# Substitutions in an antibody Fv directed at ribosome-binding factor A

The surface that this antibody covers on ribosome-binding factor A, from Gammaproteobacteria, is mostly helical. It combines a basic stretch near the N-terminus, a patch of nonpolar side chains, and adjoining loops that expose charged groups and backbone.

Target sequence: MPKEYARSERVAQMIIRHLAVILRNDVKDPRVSSLTVTDVEVTKDLRQAKVFVTTLSDDQVDIADTMEAVDKANGFLRRALAAVIDMRHCPSLIFSYDNSISEGARMSALIDKALNKRD

Starting Fv: VH: QVQLVQSGAEVKKPGSSVKVSCKASGGTLEKYYVGWVRQAPGQGLEWVGSVFVYYGEPNYARKFQGRVTITADKSSNIAYMELTSLRFEDTAVYYCARGNSKSTFDEGSPLNSNGGVWGQGTTVTVSS VL: QSALTQPPSASGSPGQSVTISCTGTYNEDDDYDYISWYQQHAGKVPKLMIFEDSKRPSGVPDRFSGSKSGNTASLTVSGLQAEDEADYYCSSLDLDTFERVFGGGTKLTVL

Predicted starting complex, target first:
Amino acid sequence: MPKEYARSERVAQMIIRHLAVILRNDVKDPRVSSLTVTDVEVTKDLRQAKVFVTTLSDDQVDIADTMEAVDKANGFLRRALAAVIDMRHCPSLIFSYDNSISEGARMSALIDKALNKRD
Amino acid sequence: QVQLVQSGAEVKKPGSSVKVSCKASGGTLEKYYVGWVRQAPGQGLEWVGSVFVYYGEPNYARKFQGRVTITADKSSNIAYMELTSLRFEDTAVYYCARGNSKSTFDEGSPLNSNGGVWGQGTTVTVSS
Amino acid sequence: QSALTQPPSASGSPGQSVTISCTGTYNEDDDYDYISWYQQHAGKVPKLMIFEDSKRPSGVPDRFSGSKSGNTASLTVSGLQAEDEADYYCSSLDLDTFERVFGGGTKLTVL
């Protein structure tokens, strides 16, 4: 793998770890503090990070309202991250909702159903 | 004005463990990194690991991964480094150091883990 | 990386300027983060002299200056004085491992 991709992945893992702690400890809005960071993608120049988030609560969560709350908290979250990330430049953050956990569960159920029907 | 005072010298047998403390007075550790740096006799400085005290998030040099635990108690203003499975080559002076920049969430300033304030050092001697 | 390379020694006469280099293993300008410099007198604890490549903490004389060009950082001590005789270490964050690293150290002798 090229060296730049390995750095981006290491920064991404560092951001995942720190944001999880920040969300749990320093965010008062329960719509934001209850989010789970599922993945982070960092650009090669290490200046931007796309942060994928999901909720583990039921389907009655208003995703649009939640993502608006997260976007409003962006400045705070980036400043908190900048305070703990041991780097010259803290990446700017872009938040996106992640459906992959629910998609993985759906695919797993479809596979199980197919296997049971073979009997 | 901030001073870091470390626990006293230790003599240990191979295979045992040591836990060094680092207490701040005249200032806080709360929103700083505390780093641990060692120096074997006649040798240079070697980074062992660090912790961001507020969140308790450690980072370790790969050389020590699995043998070192770095923690902090922000309420008591004390950081700790524990090194297990001691070897003869772990004989060194172990320093704690606090970063020179206070992290604040309202400033947005990058945290700098440079050692601006150093403890007096703790000599750990591993001998049979 | 254990690969911040410093000369093992440097020397100068009182009043002269001495420059100590610190070179990363990689050829890229962005391979390591900010550089800091530490002074250690024999038997004493290290003291931070330069951080963020070129900034001085309060109480450090302005005859100590830091710079960075390419993959090489430099500490320059101008107006060399007897008390400047010490070991000097550079340090940075290795952007490949995210570990703090120190250079091997430079013993500065004042002649």

Heavy- and light-chain residues carry the prefixes H: and L:, target residues carry none, and numbering is sequential along each chain. All structures and binding effects described here are computed, not measured. Each trial modifies the baseline, the best design up to that point.

## Trial 1

H:Y55L + L:D30N + L:F98L alters three contacting residues. H:Y55 lies against V21, I22, D26 and V84 and hydrogen-bonds to D26, the L:D30 backbone bonds to R7, and L:F98 covers R10, V11, M14 and M87. In silico, affinity declines sharply relative to the baseline. No reliable pose emerges. Shrinking two aromatic side chains may leave nonpolar surface uncovered, but the substitutions cannot be judged separately here.

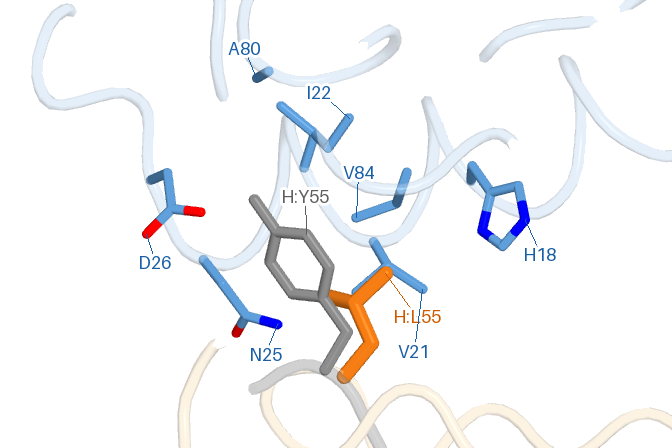
H:Y55L overlaid on the baseline pose near V21, I22, D26 and V84, with the old side chain gray, the new one orange and target residues blue. The close-ups each come from a single predicted structure, whose polar contacts are dashed; a bond that most other predictions lack is treated as absent in the text.

## Trial 2

H:L111E puts a carboxylate in CDR-H3, where leucine rests on A83 and V84. Computational scoring places it far below the baseline. Its pose is uncertain, but a charge is probably costly to bury against these nonpolar residues.

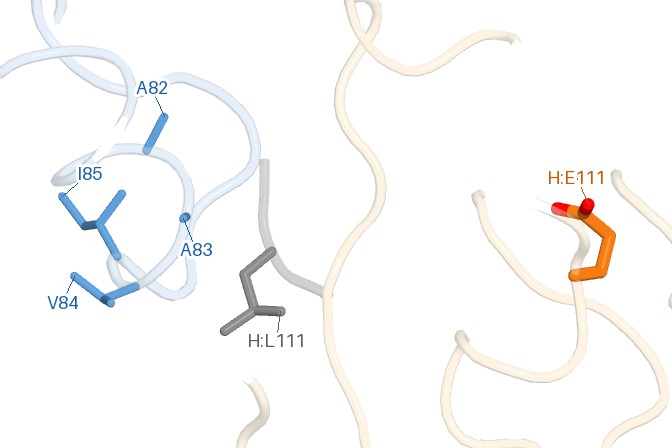
H:L111E overlaid on the baseline pose beside A83 and V84.

## Trial 3

H:E107D shortens an acidic CDR-H3 residue that has no persistent target contact. The variant is predicted to bind much less avidly than the baseline. It cannot be placed with confidence, and the contacts do not explain the loss; an effect on loop conformation is one possibility.

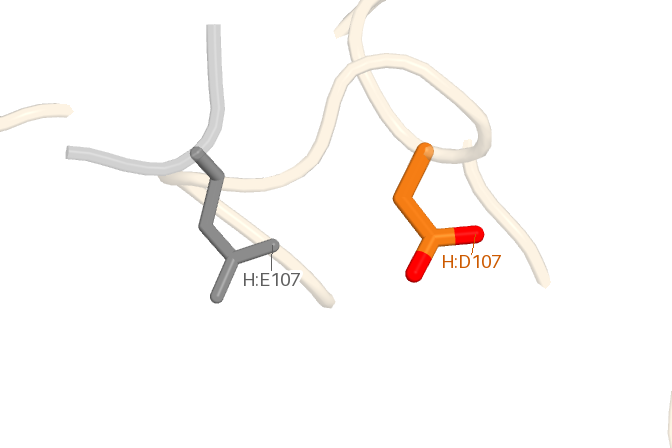
H:E107D overlaid on the baseline pose, with no target residue close enough to draw.

## Trial 4

L:L93F enlarges a CDR-L3 residue that sits against M87. If we introduce it, the prediction is much looser binding. The model settles on no dependable arrangement, perhaps because a rigid ring does not fit the space that leucine occupies.

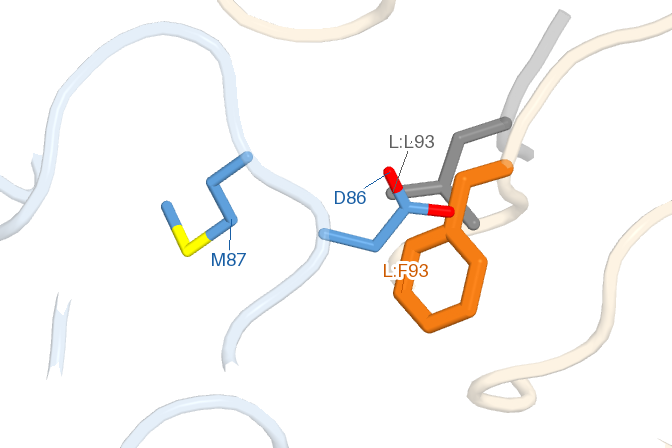
L:L93F beside D86 and M87.

## Trial 5

H:S109A removes a hydroxyl from a CDR-H3 residue that only grazes A82. Predicted affinity stays about level with the baseline, which is retained. Alanine makes no lasting contact, and the H:E57 contact with V21 and the L:D30 bond to R7 disappear. The hydroxyl seems to contribute little.

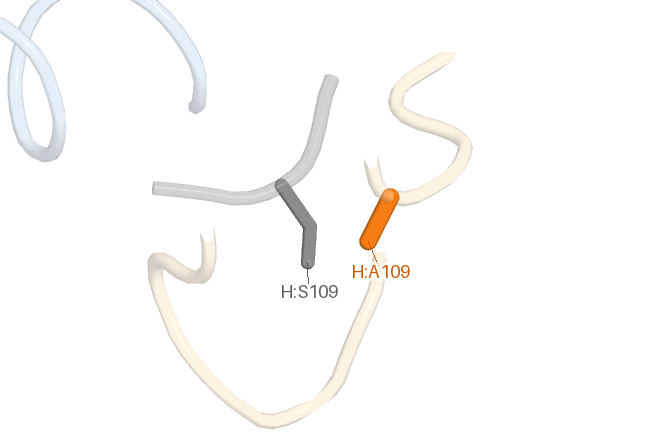
H:S109A, with the baseline overlaid on the new pose and no target residue close enough to draw.

## Trial 6

H:D106Y replaces a CDR-H3 aspartate at the fringe of R79. In the model, this substitution weakens binding to the target. The pose is unresolved, so the cause is unclear: either losing an acid near arginine or adding bulk could be responsible.

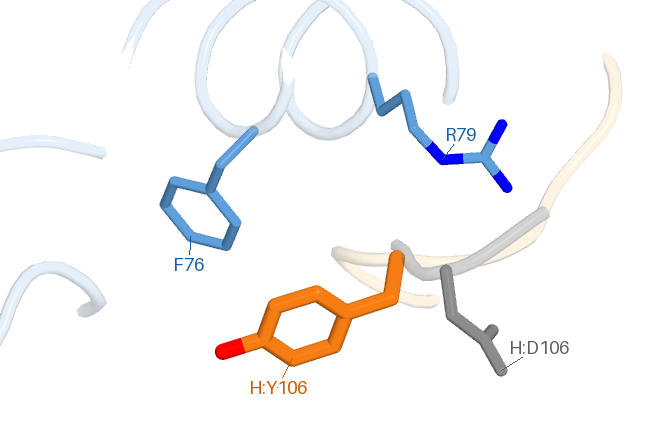
H:D106Y near F76 and R79.

## Trial 7

H:Y55L now stands alone, removing the CDR-H2 tyrosine that spans V21, I22 and V84 and bonds to D26. In silico, affinity declines relative to the baseline. Although no trustworthy pose results, leucine plainly offers neither the broad ring nor the hydroxyl. The decline is smaller than in Trial 1, suggesting that at least one light-chain substitution there adds a cost.

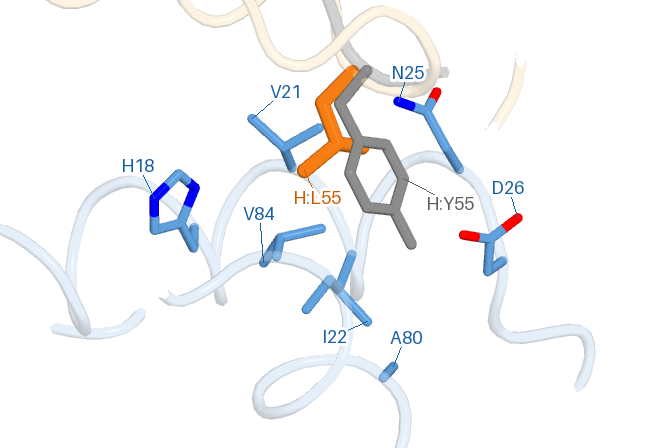
H:Y55L overlaid on the baseline pose near V21, I22, D26 and V84.

## Trial 8

H:E57L replaces a CDR-H2 glutamate that forms a salt bridge with R17 and leans on H18 and V21. Computational scoring places it above the baseline, and it is carried forward.

Leucine keeps the H18 and V21 contacts without the salt bridge. Elsewhere, H:Y33 loses contact with D86, H:L111 with A83, and L:D30 with R7. A nonpolar side chain probably suits this helix face better, since an exposed salt bridge may not repay the cost of partly shielding a carboxylate from water.

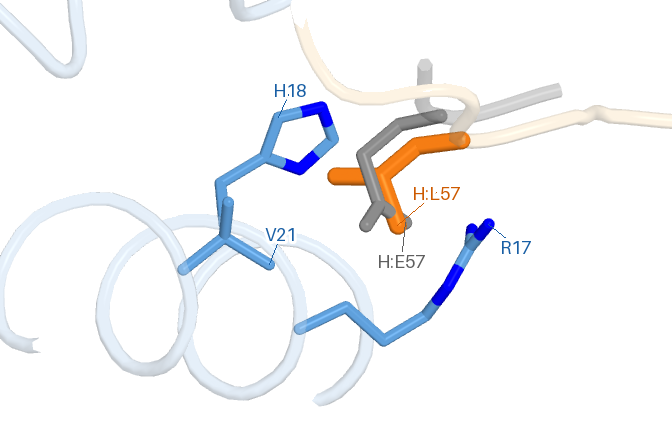
H:E57L beside R17, H18 and V21.

## Trial 9

H:N112R lengthens a CDR-H3 residue that has only marginal contact with D86. The variant is expected to bind about as well as the baseline and is not adopted. Arginine hydrogen-bonds to the backbone of A83 and I85, while H:P110 loses a contact with R88. The new bonds may merely offset that loss and the cost of ordering a flexible side chain.

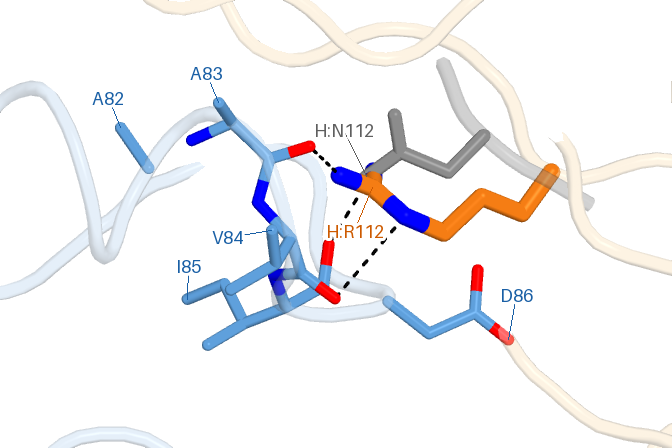
H:N112R near A83, I85 and D86.

## Trial 10

H:S103L replaces a CDR-H3 serine that touches A83 and hydrogen-bonds to its backbone. If we introduce it, the model predicts tighter binding, so it joins H:E57L in the baseline.

Leucine rests on A83 without the hydrogen bond. Contacts appear from L:Y26 and L:D31 to K3 and from L:D30 to R7, while those from H:P110 to R88 and L:L93 to D86 lapse. The gain may reflect better nonpolar contact, a small repositioning of the Fv, or both.

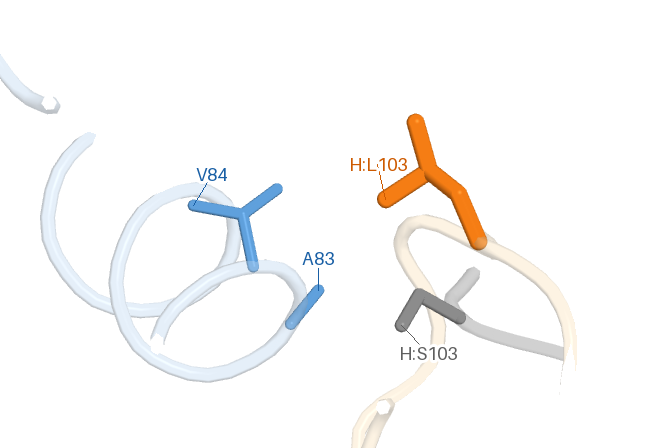
H:S103L beside A83 and V84.

## Trial 11

H:G108L + H:P110G + H:S113G remodels CDR-H3. The first two positions lack stable target contacts in the baseline, whereas H:S113 bonds to D86 through both backbone and side chain. Predicted affinity sinks far below the baseline.

H:L108 reaches R79, H:G110 brushes M87 and R88, and H:G113 keeps only the backbone bond to D86. Losing the serine hydroxyl is a plausible cause, as is altered loop geometry, but neither is isolated.

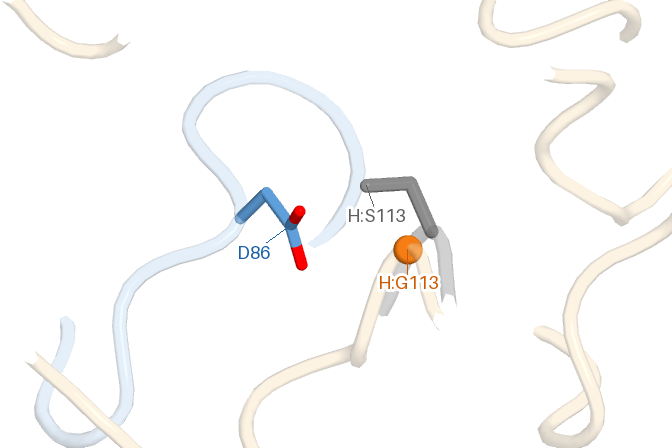
H:S113G beside D86, with the baseline overlaid on the new pose.

## Trial 12

H:N112R is tested again, now alongside H:L103, with the asparagine still at the edge of D86. In the model, it leaves binding essentially as is, and the baseline stands. This time arginine only skims D86, M87 and R88, and the L:D30 bond to R7 is lost. Its differing placements suggest that it has no strongly preferred partner.

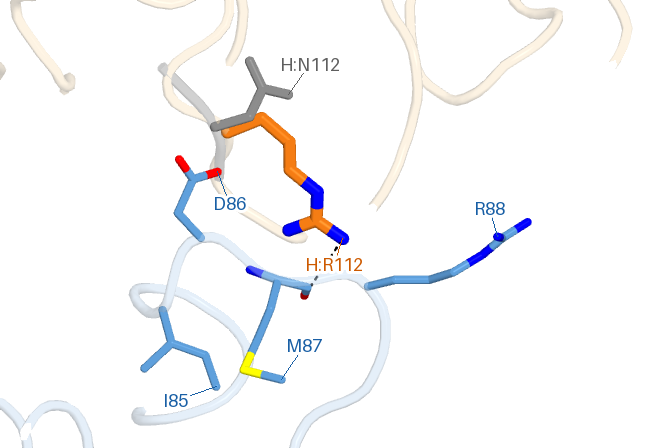
H:N112R near D86, M87 and R88.

## Trial 13

H:K31Y + H:P110G + H:N112R changes CDR-H1 and CDR-H3 together. Neither H:K31 nor H:P110 contacts the target consistently, and H:N112 just reaches D86. In silico, affinity improves over the baseline, and all three are carried forward.

H:Y31 makes no steady contact, H:G110 lightly touches A82 and A83, and H:R112 bonds to the M87 backbone. H:L111 gains a backbone-to-backbone hydrogen bond with A83, while contacts from H:L103 to A83, L:D30 to R7 and L:D31 to K3 are lost. The loop may settle differently against the target, but no single substitution earns the credit: H:N112R alone is neutral, and H:P110G also appears in the unfavorable combination of Trial 11.

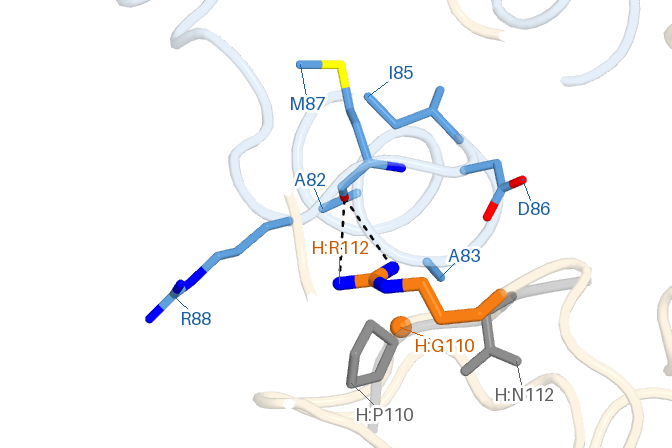
H:N112R and H:P110G near A82, A83, D86 and M87.

## Trial 14

H:F105Y adds a hydroxyl to a CDR-H3 ring that now lies on D26 and A80, with its backbone bonded to R79. Computational scoring places it far below the baseline. Tyrosine hydrogen-bonds to D26 and contacts F76 and A80, but the backbone bonds from this position to R79 and from H:L111 to A83 are gone. Accommodating the hydroxyl may displace the loop.

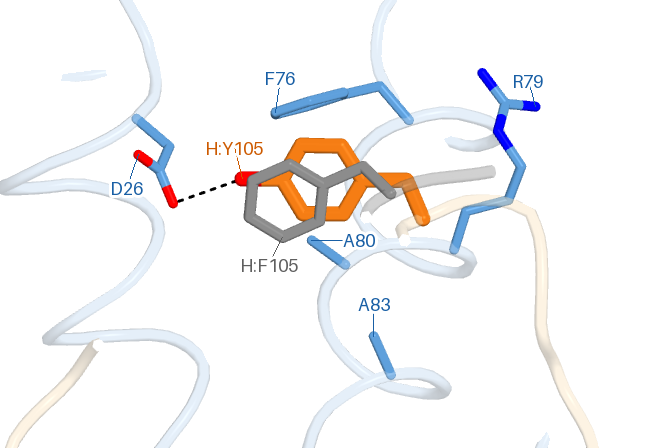
H:F105Y among D26, F76, R79 and A80.

## Trial 15

H:Y33W replaces the CDR-H1 tyrosine that hydrogen-bonds to the V84 backbone. The variant is predicted to bind far less avidly than the baseline. Tryptophan scarcely reaches V84, and the H:L111 bond to A83 is lost too. The larger indole apparently cannot position a donor where the tyrosine hydroxyl sits.

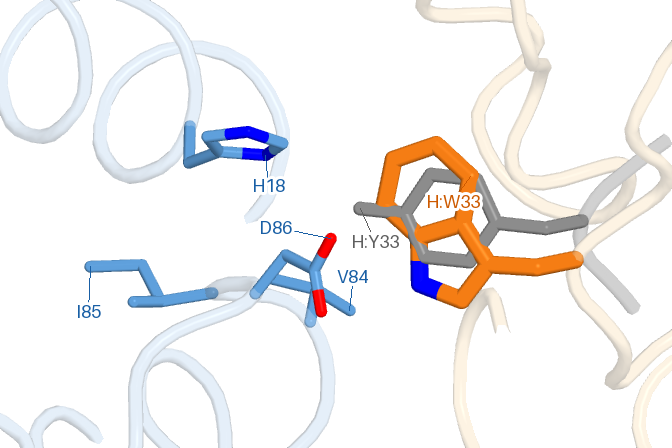
H:Y33W near H18, V84 and D86.

## Trial 16

H:T104Y enlarges a CDR-H3 residue that makes only glancing contact with A83. If we introduce it, the expected result is much looser binding.

Tyrosine bonds to D26, and H:R112 gains a bond to the A82 backbone. However, the backbone bonds from H:L111 to A83 and H:S113 to D86 break, as does the salt bridge between L:D53 and R88. The ring probably shifts the loop at the expense of more useful interactions.

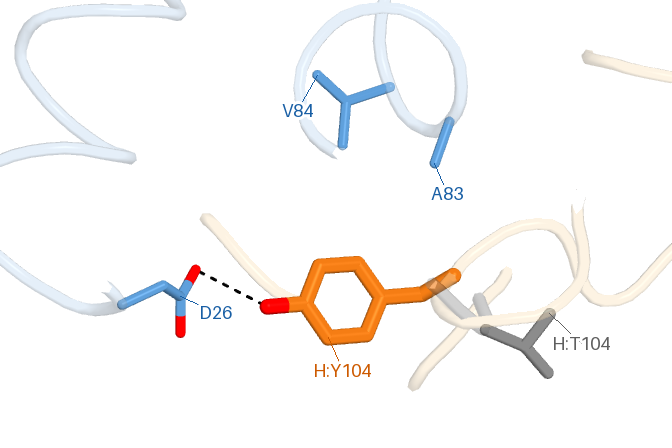
H:T104Y near D26, A83 and V84.

## What the predictions favor

The best design is that of Trial 13, which carries H:K31Y + H:E57L + H:S103L + H:P110G + H:N112R. It is predicted to bind far better than the starting Fv, with moderate confidence in the modelled interface.

Final Fv: VH: QVQLVQSGAEVKKPGSSVKVSCKASGGTLEYYYVGWVRQAPGQGLEWVGSVFVYYGLPNYARKFQGRVTITADKSSNIAYMELTSLRFEDTAVYYCARGNSKLTFDEGSGLRSNGGVWGQGTTVTVSS VL: QSALTQPPSASGSPGQSVTISCTGTYNEDDDYDYISWYQQHAGKVPKLMIFEDSKRPSGVPDRFSGSKSGNTASLTVSGLQAEDEADYYCSSLDLDTFERVFGGGTKLTVL

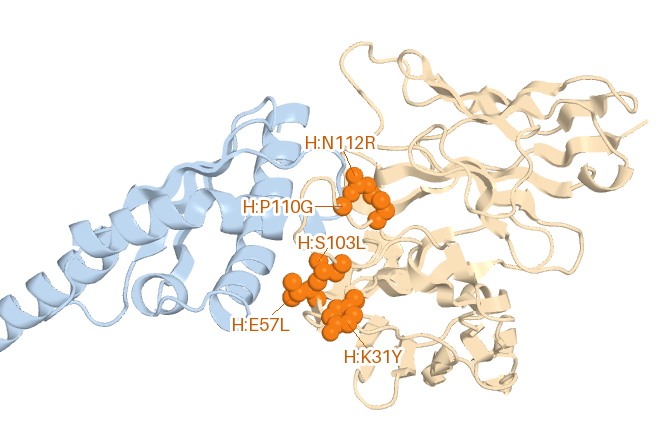
The final complex, with the target pale blue, the binder pale orange and side chains that differ from the start as orange spheres.

The predictions favor nonpolar coverage of the helices, supported by well-placed hydrogen bonds. Tyrosine suits H:55, between the V21 patch and D26, and H:33, at the V84 backbone. Phenylalanine suits H:105, over A80. Leucine is preferred at H:57 against H18 and V21, at H:103 and H:111 near A83, and at L:93 against M87.

Other contacts persist without having been tested individually. L:F98 covers R10, V11, M14 and M87, H:F52 rests on V84, and H:Y54 and H:S113 bond to D26 and D86, respectively. Complementary charges pair L:D96 with R7, L:D53 with R88, and L:R100 with D86.

The predictions argue against a carboxylate at H:111, a smaller aliphatic residue at H:55, and bulkier aromatics at H:33, H:104, H:106 or L:93. In CDR-H3, even the conservative H:E107D and H:F105Y are unfavorable, and a new hydrogen bond to D26 appears a poor exchange for the loop's backbone bonds to the target.